# Editing a minibinder against a NifB/NifX family protein

The target is a NifB/NifX family molybdenum-iron cluster-binding protein from Methanolobus.

Target sequence: MKICVTAMSARLDAPVDPHFGRCLYFVIVDVDSMGFEAIKNATASASSGAGVQAAQLILNRSVNTLITGTVGAKAFSMLKSKNVCVMSFKGGSVADAVQAYKSNILRKLEVSNSPGKHEYGGQNHIYKGTGWKKGVESKFM

Starting binder sequence: SLFERFERLLEGSLGELDEEELEALNEISPEDGREFLRYMFLLERANPGISPEERDRLFRYNFRDYFGEAASRRLAPIMLKLFREIIEEASQ

A model of the two together, with the target as the first chain:
Amino acid sequence: MKICVTAMSARLDAPVDPHFGRCLYFVIVDVDSMGFEAIKNATASASSGAGVQAAQLILNRSVNTLITGTVGAKAFSMLKSKNVCVMSFKGGSVADAVQAYKSNILRKLEVSNSPGKHEYGGQNHIYKGTGWKKGVESKFM
Amino acid sequence: SLFERFERLLEGSLGELDEEELEALNEISPEDGREFLRYMFLLERANPGISPEERDRLFRYNFRDYFGEAASRRLAPIMLKLFREIIEEASQ
């Protein structure tokens, strides 16, 4: 049985990368042997479709469970259609995520958890009062 | 902190930005800007051997993912320049 954790570098003490499609590494752990390998994500700097391409990559590696922060709707649908369990974890290392998985405390995602509009700078007019320009002007006067 | 240094450099550069760049910058909340920078600084720290070309591509695509295509076209080059300055400073 193989679990995959999205990571910022090729080490167990690396931070989990919360962004599935643009993470730099996939750390794949065989829970039966506890052996692991890190695979550089060649799609991290793709101009488009990074999430879909990343999903295809891990589906080709017989991963049973993916541990990541957020995953887009299309990538999630692909993973779920192939019975890959998706679990959310943020704010710790790859080792922390593996330990949380083994302790059975991670929550399965039943739907995509990408904050879509936020990630595309989704136009919203609530920012009128304190944009970043005004923020730095105020801070450094 | 690193984002205080970034914001100081950004404030110092405001006079060099055109109206469209300033408008785009003020469409971004300070909180979202800090979250993006936290992510990019952490990524840089986790990958000290990353090539400048790969780092710059990741910066531009993550900037676009966070803030959208229009903001990216107007601001990403300037923001990347400031980001590079801080990284070079830190590597001294």
């Amino acid at each position: 049985m193989k679990i995959c954790v999205t990571a910022m570098s090729a080490r167990l003490d690396a931070p989990v990368d919360p962004h599935f499609g643009r993470c730099l590494y996939f750390v794949i752990v065989d829970v039966d042997s506890m052996g692991f390998e890190a695979i550089k994500n060649a799609t991290a700097s793709a101009s488009s479709g990074a999430g879909v391409q990343a999903a295809q990559l891990i589906l080709n590696r017989s991963v049973n469970t993916l541990i990541t922060g957020t995953v887009g709707a299309k990538a999630f649908s692909m993973l779920k259609s192939k019975n890959v369990c998706v679990m959310s974890f943020k704010g710790g290392s790859v080792a922390d995520a593996v330990q949380a998985y083994k302790s059975n405390i991670l929550r399965k995602l039943e739907v995509s958890n990408s904050p879509g509009k936020h990630e595309y700078g989704g136009q919203n007019h609530i920012y009128k009062g304190t944009g970043w320009k005004k923020g730095v002007e105020s801070k450094f006067m | 902190s690193l984002f205080e240094r970034f914001e100081r450099l950004l404030e110092g550069s405001l006079g060099e930005l055109d109206e469209e760049e300033l408008e785009a910058l003020n469409e971004i909340s300070p909180e979202d800007g800090r979250e993006f920078l936290r992510y990019m600084f952490l990524l840089e720290r986790a990958n000290p051997g990353i090539s400048p070309e790969e780092r710059d591509r990741l910066f531009r695509y993550n900037f676009r993912d966070y803030f959208g295509e229009a903001a990216s076209r107007r601001l990403a080059p300037i923001m990347l320049k400031l980001f590079r300055e801080i990284i070079e400073e830190a590597s001294q």

All structures and binding outcomes here are computed predictions, and none is a laboratory measurement.

## 1. Candidate Y39H+Y66S

Does Y39H+Y66S compromise binding relative to the starting design, the first incumbent?

Result: Yes, predicted binding is severely compromised. In the incumbent, binder Tyr39 lies against target Met8 and Pro18 and hydrogen-bonds to target Asp17 and His19, while binder Tyr66 also bonds to that histidine. The candidate cannot be placed reliably on the target. The shorter side chains may fail to reach these partners, but neither edit can be blamed alone.

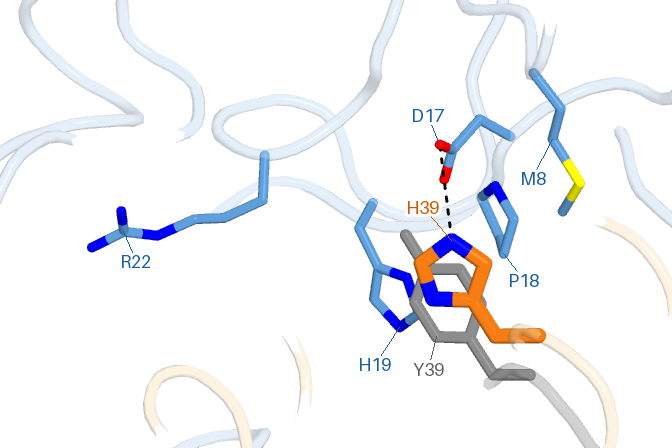
Y39H beside target Met8, Asp17, Pro18 and His19, with the old side chain gray, the new one orange and target residues blue. Only one of the repeated predictions is pictured each time, with dashes for its possible hydrogen bonds; the text follows the consensus of the predictions, so the two can differ.

## 2. Candidate L25K+Y39I+F67L

Verdict on L25K+Y39I+F67L?

Result: Strongly detrimental to predicted binding. The model finds no trustworthy arrangement, so only the old contacts offer clues. Binder Leu25 rests on target Trp132 and Lys133, where another lysine could be repelled. Isoleucine cannot make the side-chain hydrogen bonds of binder Tyr39, while binder Phe67 only grazes target Tyr120 and Gly121.

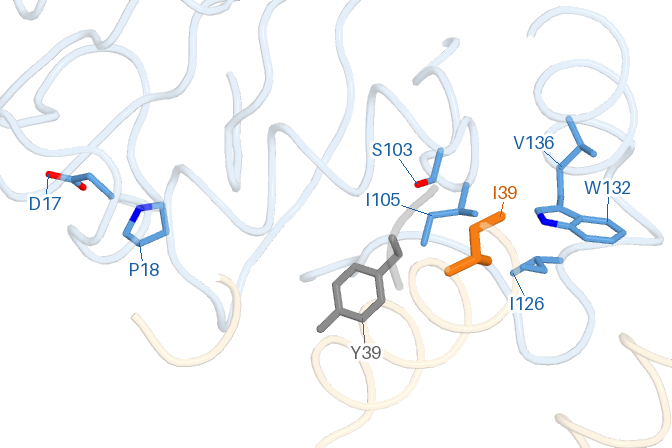
Y39I, with target residues including Asp17, Pro18 and Trp132.

## 3. Candidate L14W+Y39W+Y61I

Which way does L14W+Y39W+Y61I shift affinity?

Result: Neither way; predicted affinity is about the same, and the incumbent stays. Binder Trp39 keeps the hydrogen bond to target Asp17, suggesting that a large aromatic donor can stand in for tyrosine. Binder Trp14 adds contact with target Val136 and Met141, whereas binder Ile61 gives up target Ala46 and binder Tyr66 loses target His19. Gains and losses may cancel.

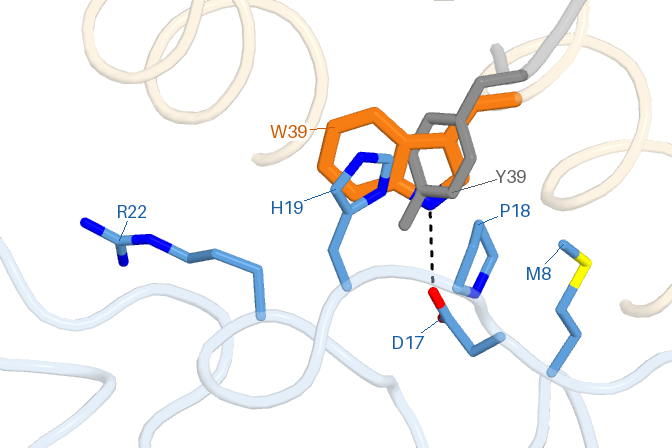
Y39W near target Asp17, Pro18, His19 and Arg22.

## 4. Candidate Y61A

Does Y61A compromise binding?

Result: It doesn't; it greatly strengthens predicted binding, and this candidate becomes the incumbent. Binder Tyr61 touches target Arg22, Ser45, Ala46 and Ser47, and alanine retains only Arg22 and Ser45. Elsewhere, binder Phe3 meets target Trp132. Since a smaller side chain does better, the ring may have been crowding the target loop around Ser45.

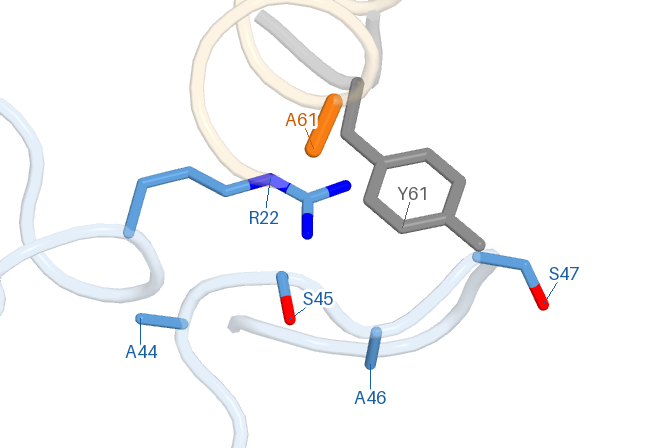
Y61A beside target Arg22, Ser45, Ala46 and Ser47.

## 5. Candidate E27H

Verdict on E27H?

Result: Neutral in the prediction, so the edit is not kept. Either residue at binder position 27 only brushes target Tyr127, leaving little to gain or lose. A new contact between binder Leu14 and target Lys133 brings no evident benefit.

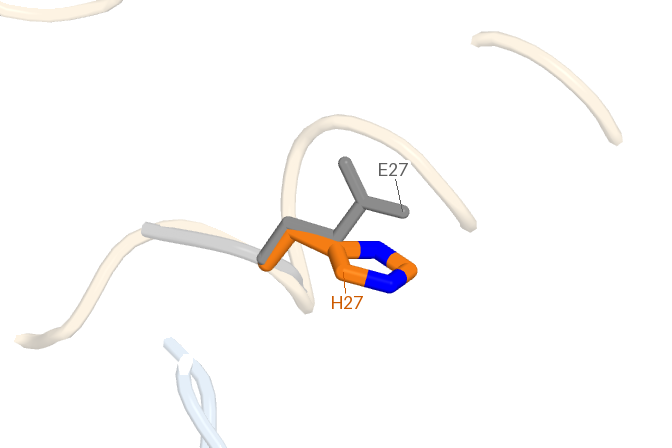
E27H, with no target residue near enough to be drawn.

## 6. Candidate E11A+S29P

Predict the direction in which E11A+S29P shifts affinity.

Result: Upward; predicted affinity rises, and both edits join the incumbent. Binder Pro29 keeps serine's contact with target Tyr127 and adds Tyr120, plausibly because proline rings sit well against aromatic faces. Binder Ala11 gives up most of glutamate's contact with target Val136 and Phe140. Target Trp132 also changes partners, leaving binder Phe3, Phe6 and Glu7 and gaining hydrogen bonds with the backbone of binder Leu25 and Ile28. The benefit cannot be assigned to either edit alone.

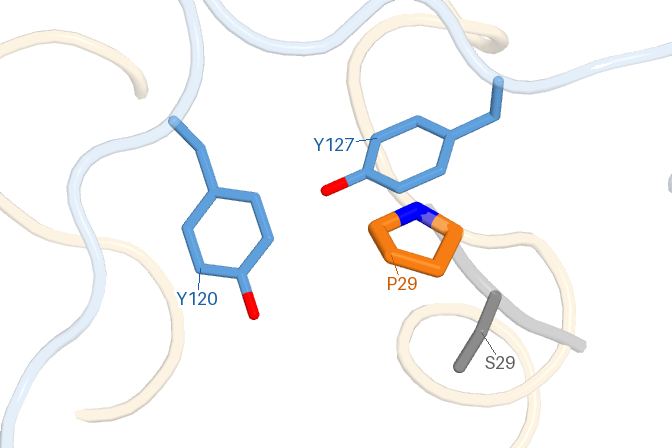
S29P with target Tyr120 and Tyr127, the old binder overlaid on the new pose.

## 7. Candidate E7R+P29D+R34E

Does E7R+P29D+R34E compromise binding?

Result: Yes, predicted binding weakens. The binder shifts, and none of the new residues holds a stable contact. Binder Asp29 loses proline's packing against the two target tyrosines. Binder Glu34 loses arginine's hydrogen bonds to the backbone of target Gly131 and Trp132, which a carboxylate cannot donate. Binder Glu7 had little contact to lose in this incumbent.

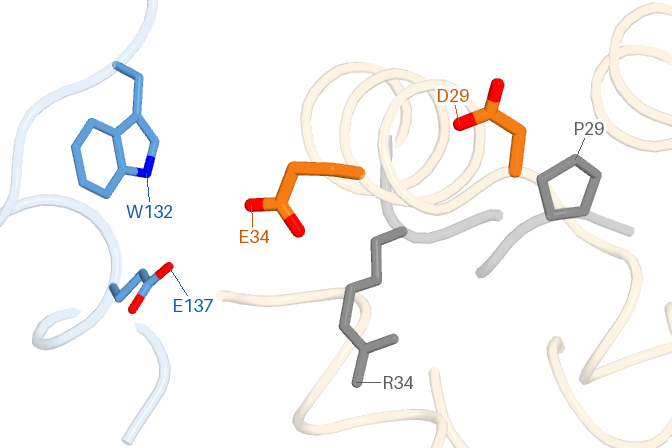
R34E and P29D with target Trp132 and Glu137, the old binder overlaid on the new pose.

## 8. Candidate L14F+R34K+R57F

Verdict on L14F+R34K+R57F?

Result: Highly detrimental to modelled binding. Binder Lys34 preserves the positive charge and still touches target Trp132, but lacks arginine's bonds to the target backbone, so charge alone may not suffice. Binder Phe14 keeps leucine's partners, and binder Phe57 leans more fully on target Ser45. That serine loses binder Leu58 and Ala61, and binder Tyr66 loses its bond to target His19. Any of the edits could contribute.

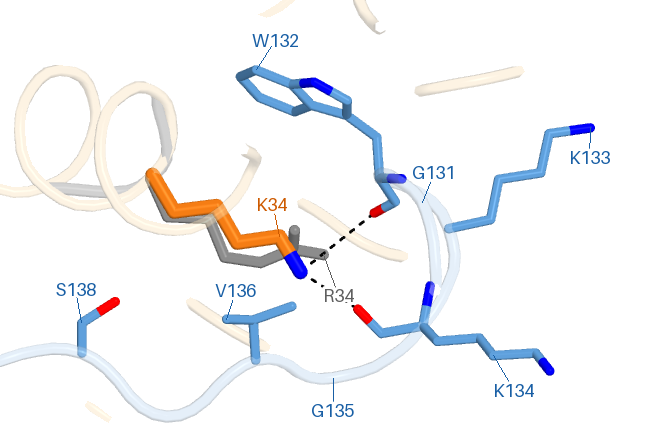
R34K near target Gly131, Trp132 and Val136.

## 9. Candidate N26L+A61D

Which way does N26L+A61D move affinity?

Result: Downward; predicted affinity drops sharply. Binder Asp61 loses alanine's contact with target Arg22, despite their opposite charges, and scarcely reaches target Ser45. A carboxylate may be costly to bury where alanine fits. Binder Leu26 settles against target Lys133, whereas asparagine made only glancing contacts, and its share in the outcome is unknown.

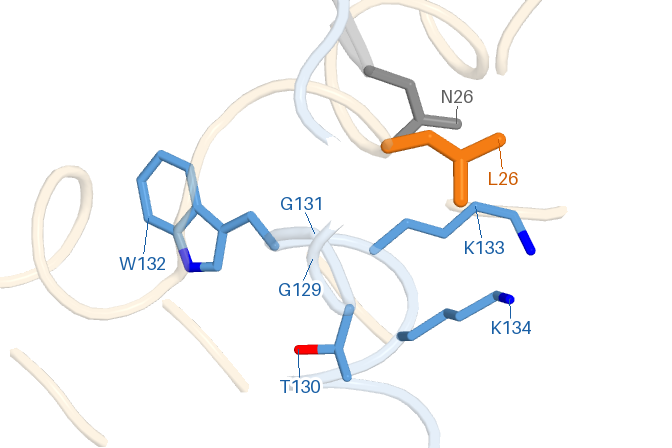
N26L beside target Gly131, Trp132 and Lys133.

## 10. Candidate D65N+F67L+A71L

Does D65N+F67L+A71L compromise binding?

Result: Yes, binding is expected to weaken. The salt bridge from binder Asp65 to target Arg22 gives way to a hydrogen bond from neutral asparagine. Binder Leu67 and Leu71 both keep contact with target Tyr120, and the latter adds target Gly121. Losing the charge pair is a plausible cause, though it is not tested separately.

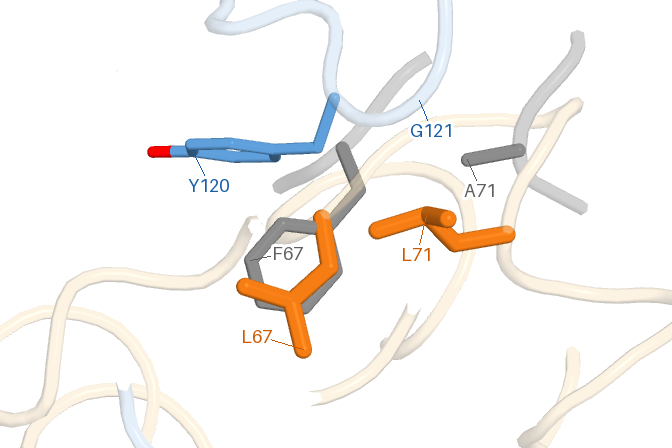
A71L and F67L with target Tyr120 and Gly121, the old binder overlaid on the new pose.

## 11. Candidate N26G

Verdict on N26G?

Result: Neutral for predicted binding, and the incumbent stays. Binder Asn26 only skims target His125, Tyr127, Thr130 and Trp132, while glycine forms a hydrogen bond between its backbone and that of target Lys128. The asparagine side chain appears dispensable in this incumbent.

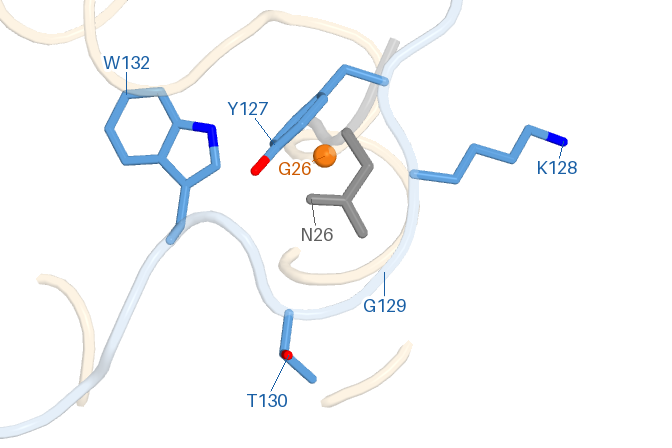
N26G near target Tyr127, Lys128 and Thr130.

## 12. Candidate E7W+G33I+L58W

Predict how E7W+G33I+L58W shifts affinity.

Result: Downward; computed affinity falls steeply. Binder Leu58 nestles among target Leu24, Ala44 and Ser45, but tryptophan keeps only Leu24, perhaps because it is too bulky. Binder Trp7 gains target Trp132 and Phe140, while binder Ile33 finds no lasting partner. The backbone bonds from binder Leu25 and Ile28 to target Trp132 also disappear, so the damage could arise at either patch.

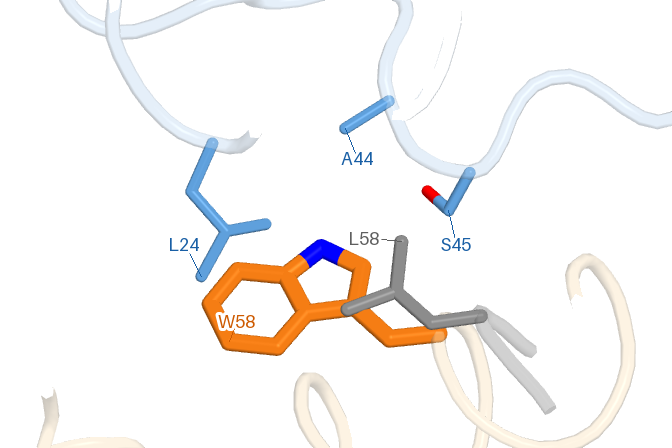
L58W beside target Leu24, Ala44 and Ser45.

## 13. Candidate M40K+L42A+L58H

Does M40K+L42A+L58H compromise binding?

Result: It doesn't; predicted binding strengthens, and all three edits enter the incumbent. Binder His58 retains leucine's packing against target Leu24 and Ala44, hydrogen-bonds to the backbone of target Arg22, and bonds through its own backbone to target Ser45. Histidine plausibly suits a site that mixes nonpolar side chains with polar backbone. Binder Ala42 still touches target Met8, and binder position 40 has no persistent contact before or after. The contacts point toward L58H without isolating its contribution.

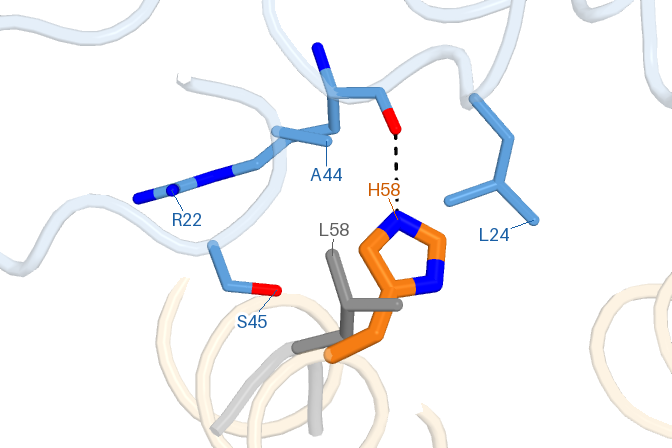
L58H among target Arg22, Leu24, Ala44 and Ser45.

## 14. Candidate L22E+H58I

Verdict on L22E+H58I?

Result: Strongly detrimental to predicted affinity. Binder Ile58 still meets target Ala44 and Ser45, but loses target Leu24 and both of histidine's hydrogen bonds. Binder Glu22 adds a salt bridge to target Lys133, which leucine simply lay against. The decline despite that bridge supports a role for binder His58, although the glutamate could carry its own cost.

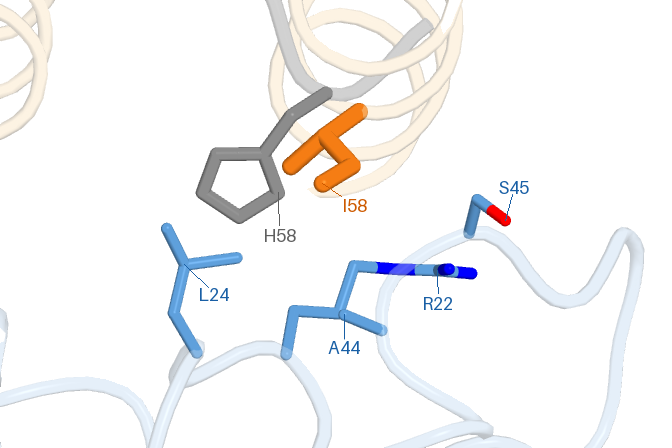
H58I among target Arg22, Leu24, Ala44 and Ser45.

## 15. Candidate E7L+P29F

In which direction does E7L+P29F shift affinity?

Result: Downward; predicted affinity is far lower. In this incumbent, binder Glu7 hydrogen-bonds to target Trp132, pairs with Lys139 and touches Val136 and Phe140 on the same target helix. Leucine keeps only Phe140. Binder Phe29 loses proline's hold on target Tyr120 and Tyr127, and the binder moves. Lost polar bonds, excess bulk or both could be responsible.

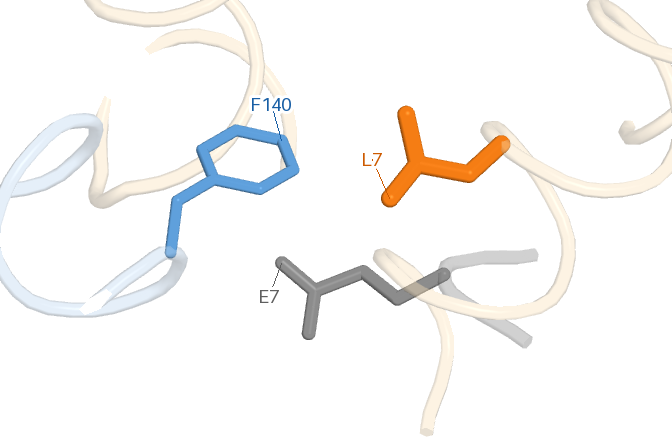
E7L with target Phe140, the old binder overlaid on the new pose.

## 16. Candidate P30F

Does P30F compromise binding?

Result: No, predicted binding is about the same, and the edit is not kept. Binder Pro30 rests on target Gly131 and Trp132. Phenylalanine spreads across target Thr130, Trp132, Gly135 and Val136 and adds a backbone bond to Thr130. However, binder Phe6 and Glu7 lose their interactions with target Trp132, so the larger side chain seems merely to trade contacts.

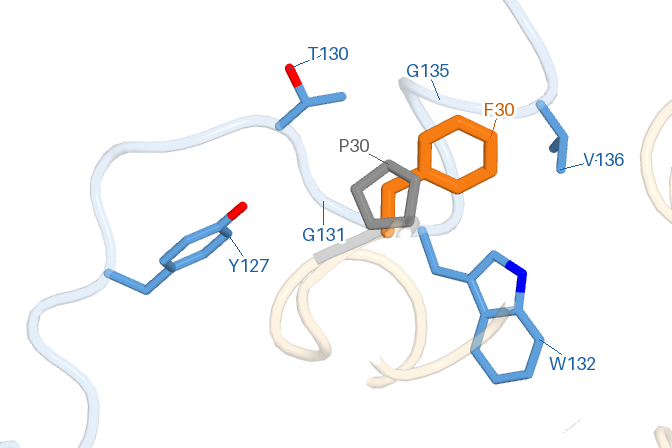
P30F near target Thr130, Trp132, Gly135 and Val136.

## 17. Candidate L10E+Y39D

Verdict on L10E+Y39D?

Result: Severely detrimental in the prediction. Binder Leu10 sits against target Trp132, which glutamate hardly reaches. Binder Asp39 loses tyrosine's bond to target Asp17 and most of its packing, and may repel that aspartate. Both edits put a charge in place of a packing side chain, so either could be costly.

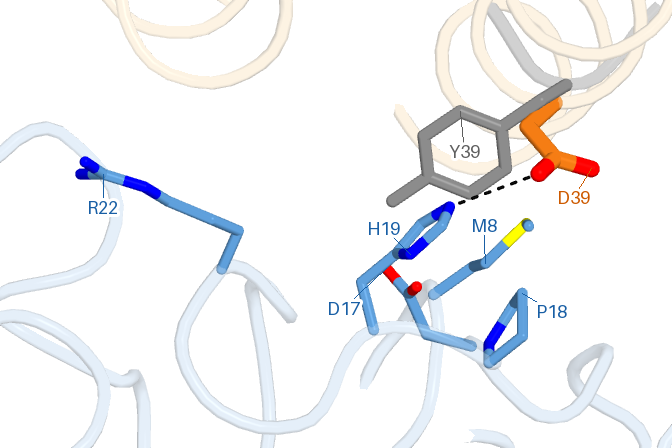
Y39D beside target Met8, Asp17, Pro18 and His19.

## 18. Candidate E27R+P29A

Predict which way E27R+P29A shifts affinity.

Result: Neither way; modelled affinity is essentially unchanged, and the incumbent stays. Binder Arg27 gives up glutamate's bond to the backbone of target Gly121 and its contact with target His125. Binder Ala29 keeps target Tyr127 but releases target Tyr120, which also loses interactions with binder Ile28, Asp32 and Phe67. These contacts around target Tyr120 may therefore contribute little.

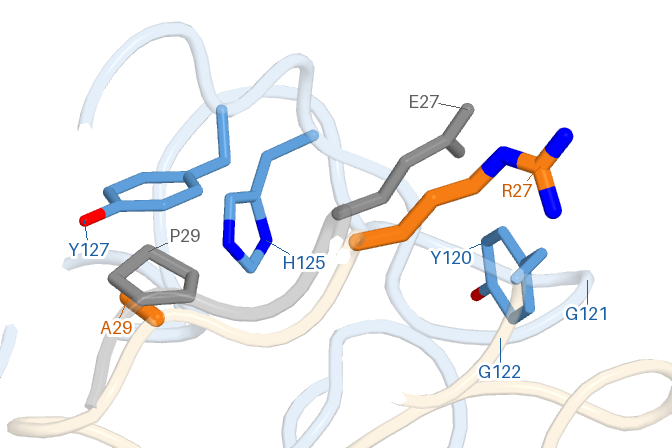
E27R and P29A near target Tyr120, Gly121, His125 and Tyr127.

## What the target wants from a binder

The best design is candidate 13, which carries E11A+S29P+M40K+L42A+L58H+Y61A. It is predicted to bind far better than the starting design, and its interface is modelled with confidence.

Final binder sequence: SLFERFERLLAGSLGELDEEELEALNEIPPEDGREFLRYKFALERANPGISPEERDRHFRANFRDYFGEAASRRLAPIMLKLFREIIEEASQ

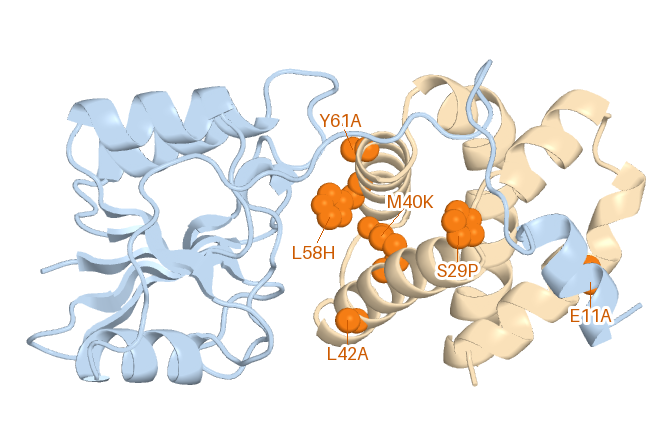
The final complex, with the target pale blue, the binder pale orange and side chains that differ from the start as orange spheres.

Around target Arg22 and Ser45, the predictions favor a small, uncharged residue at binder position 61. Alanine there is the only improvement traced to a single edit, so the other preferences are less certain. Nearby, they favor binder His58, which both packs and hydrogen-bonds, and binder Asp65, which pairs with the arginine. Binder position 39 appears to need a large aromatic donor, tyrosine or tryptophan, to reach target Asp17.

Around target Trp132, the favored design supplies nonpolar binder residues, including Phe6, Leu10, Leu25 and Ile28, while binder Glu7 bonds to the tryptophan and pairs with target Lys139. At binder position 29, the predictions favor a compact proline or alanine against target Tyr127.

The predictions disfavor candidates with histidine, isoleucine or aspartate at binder position 39, tryptophan or isoleucine at 58, aspartate at 61, or aspartate or phenylalanine at 29. Candidates that replace binder Glu7, Leu10, Arg34, Asp65 or Tyr66 also fare worse, always alongside other edits. Added bulk and extra contacts do not reliably raise predicted affinity, and the fit of each side chain to its site seems to matter more.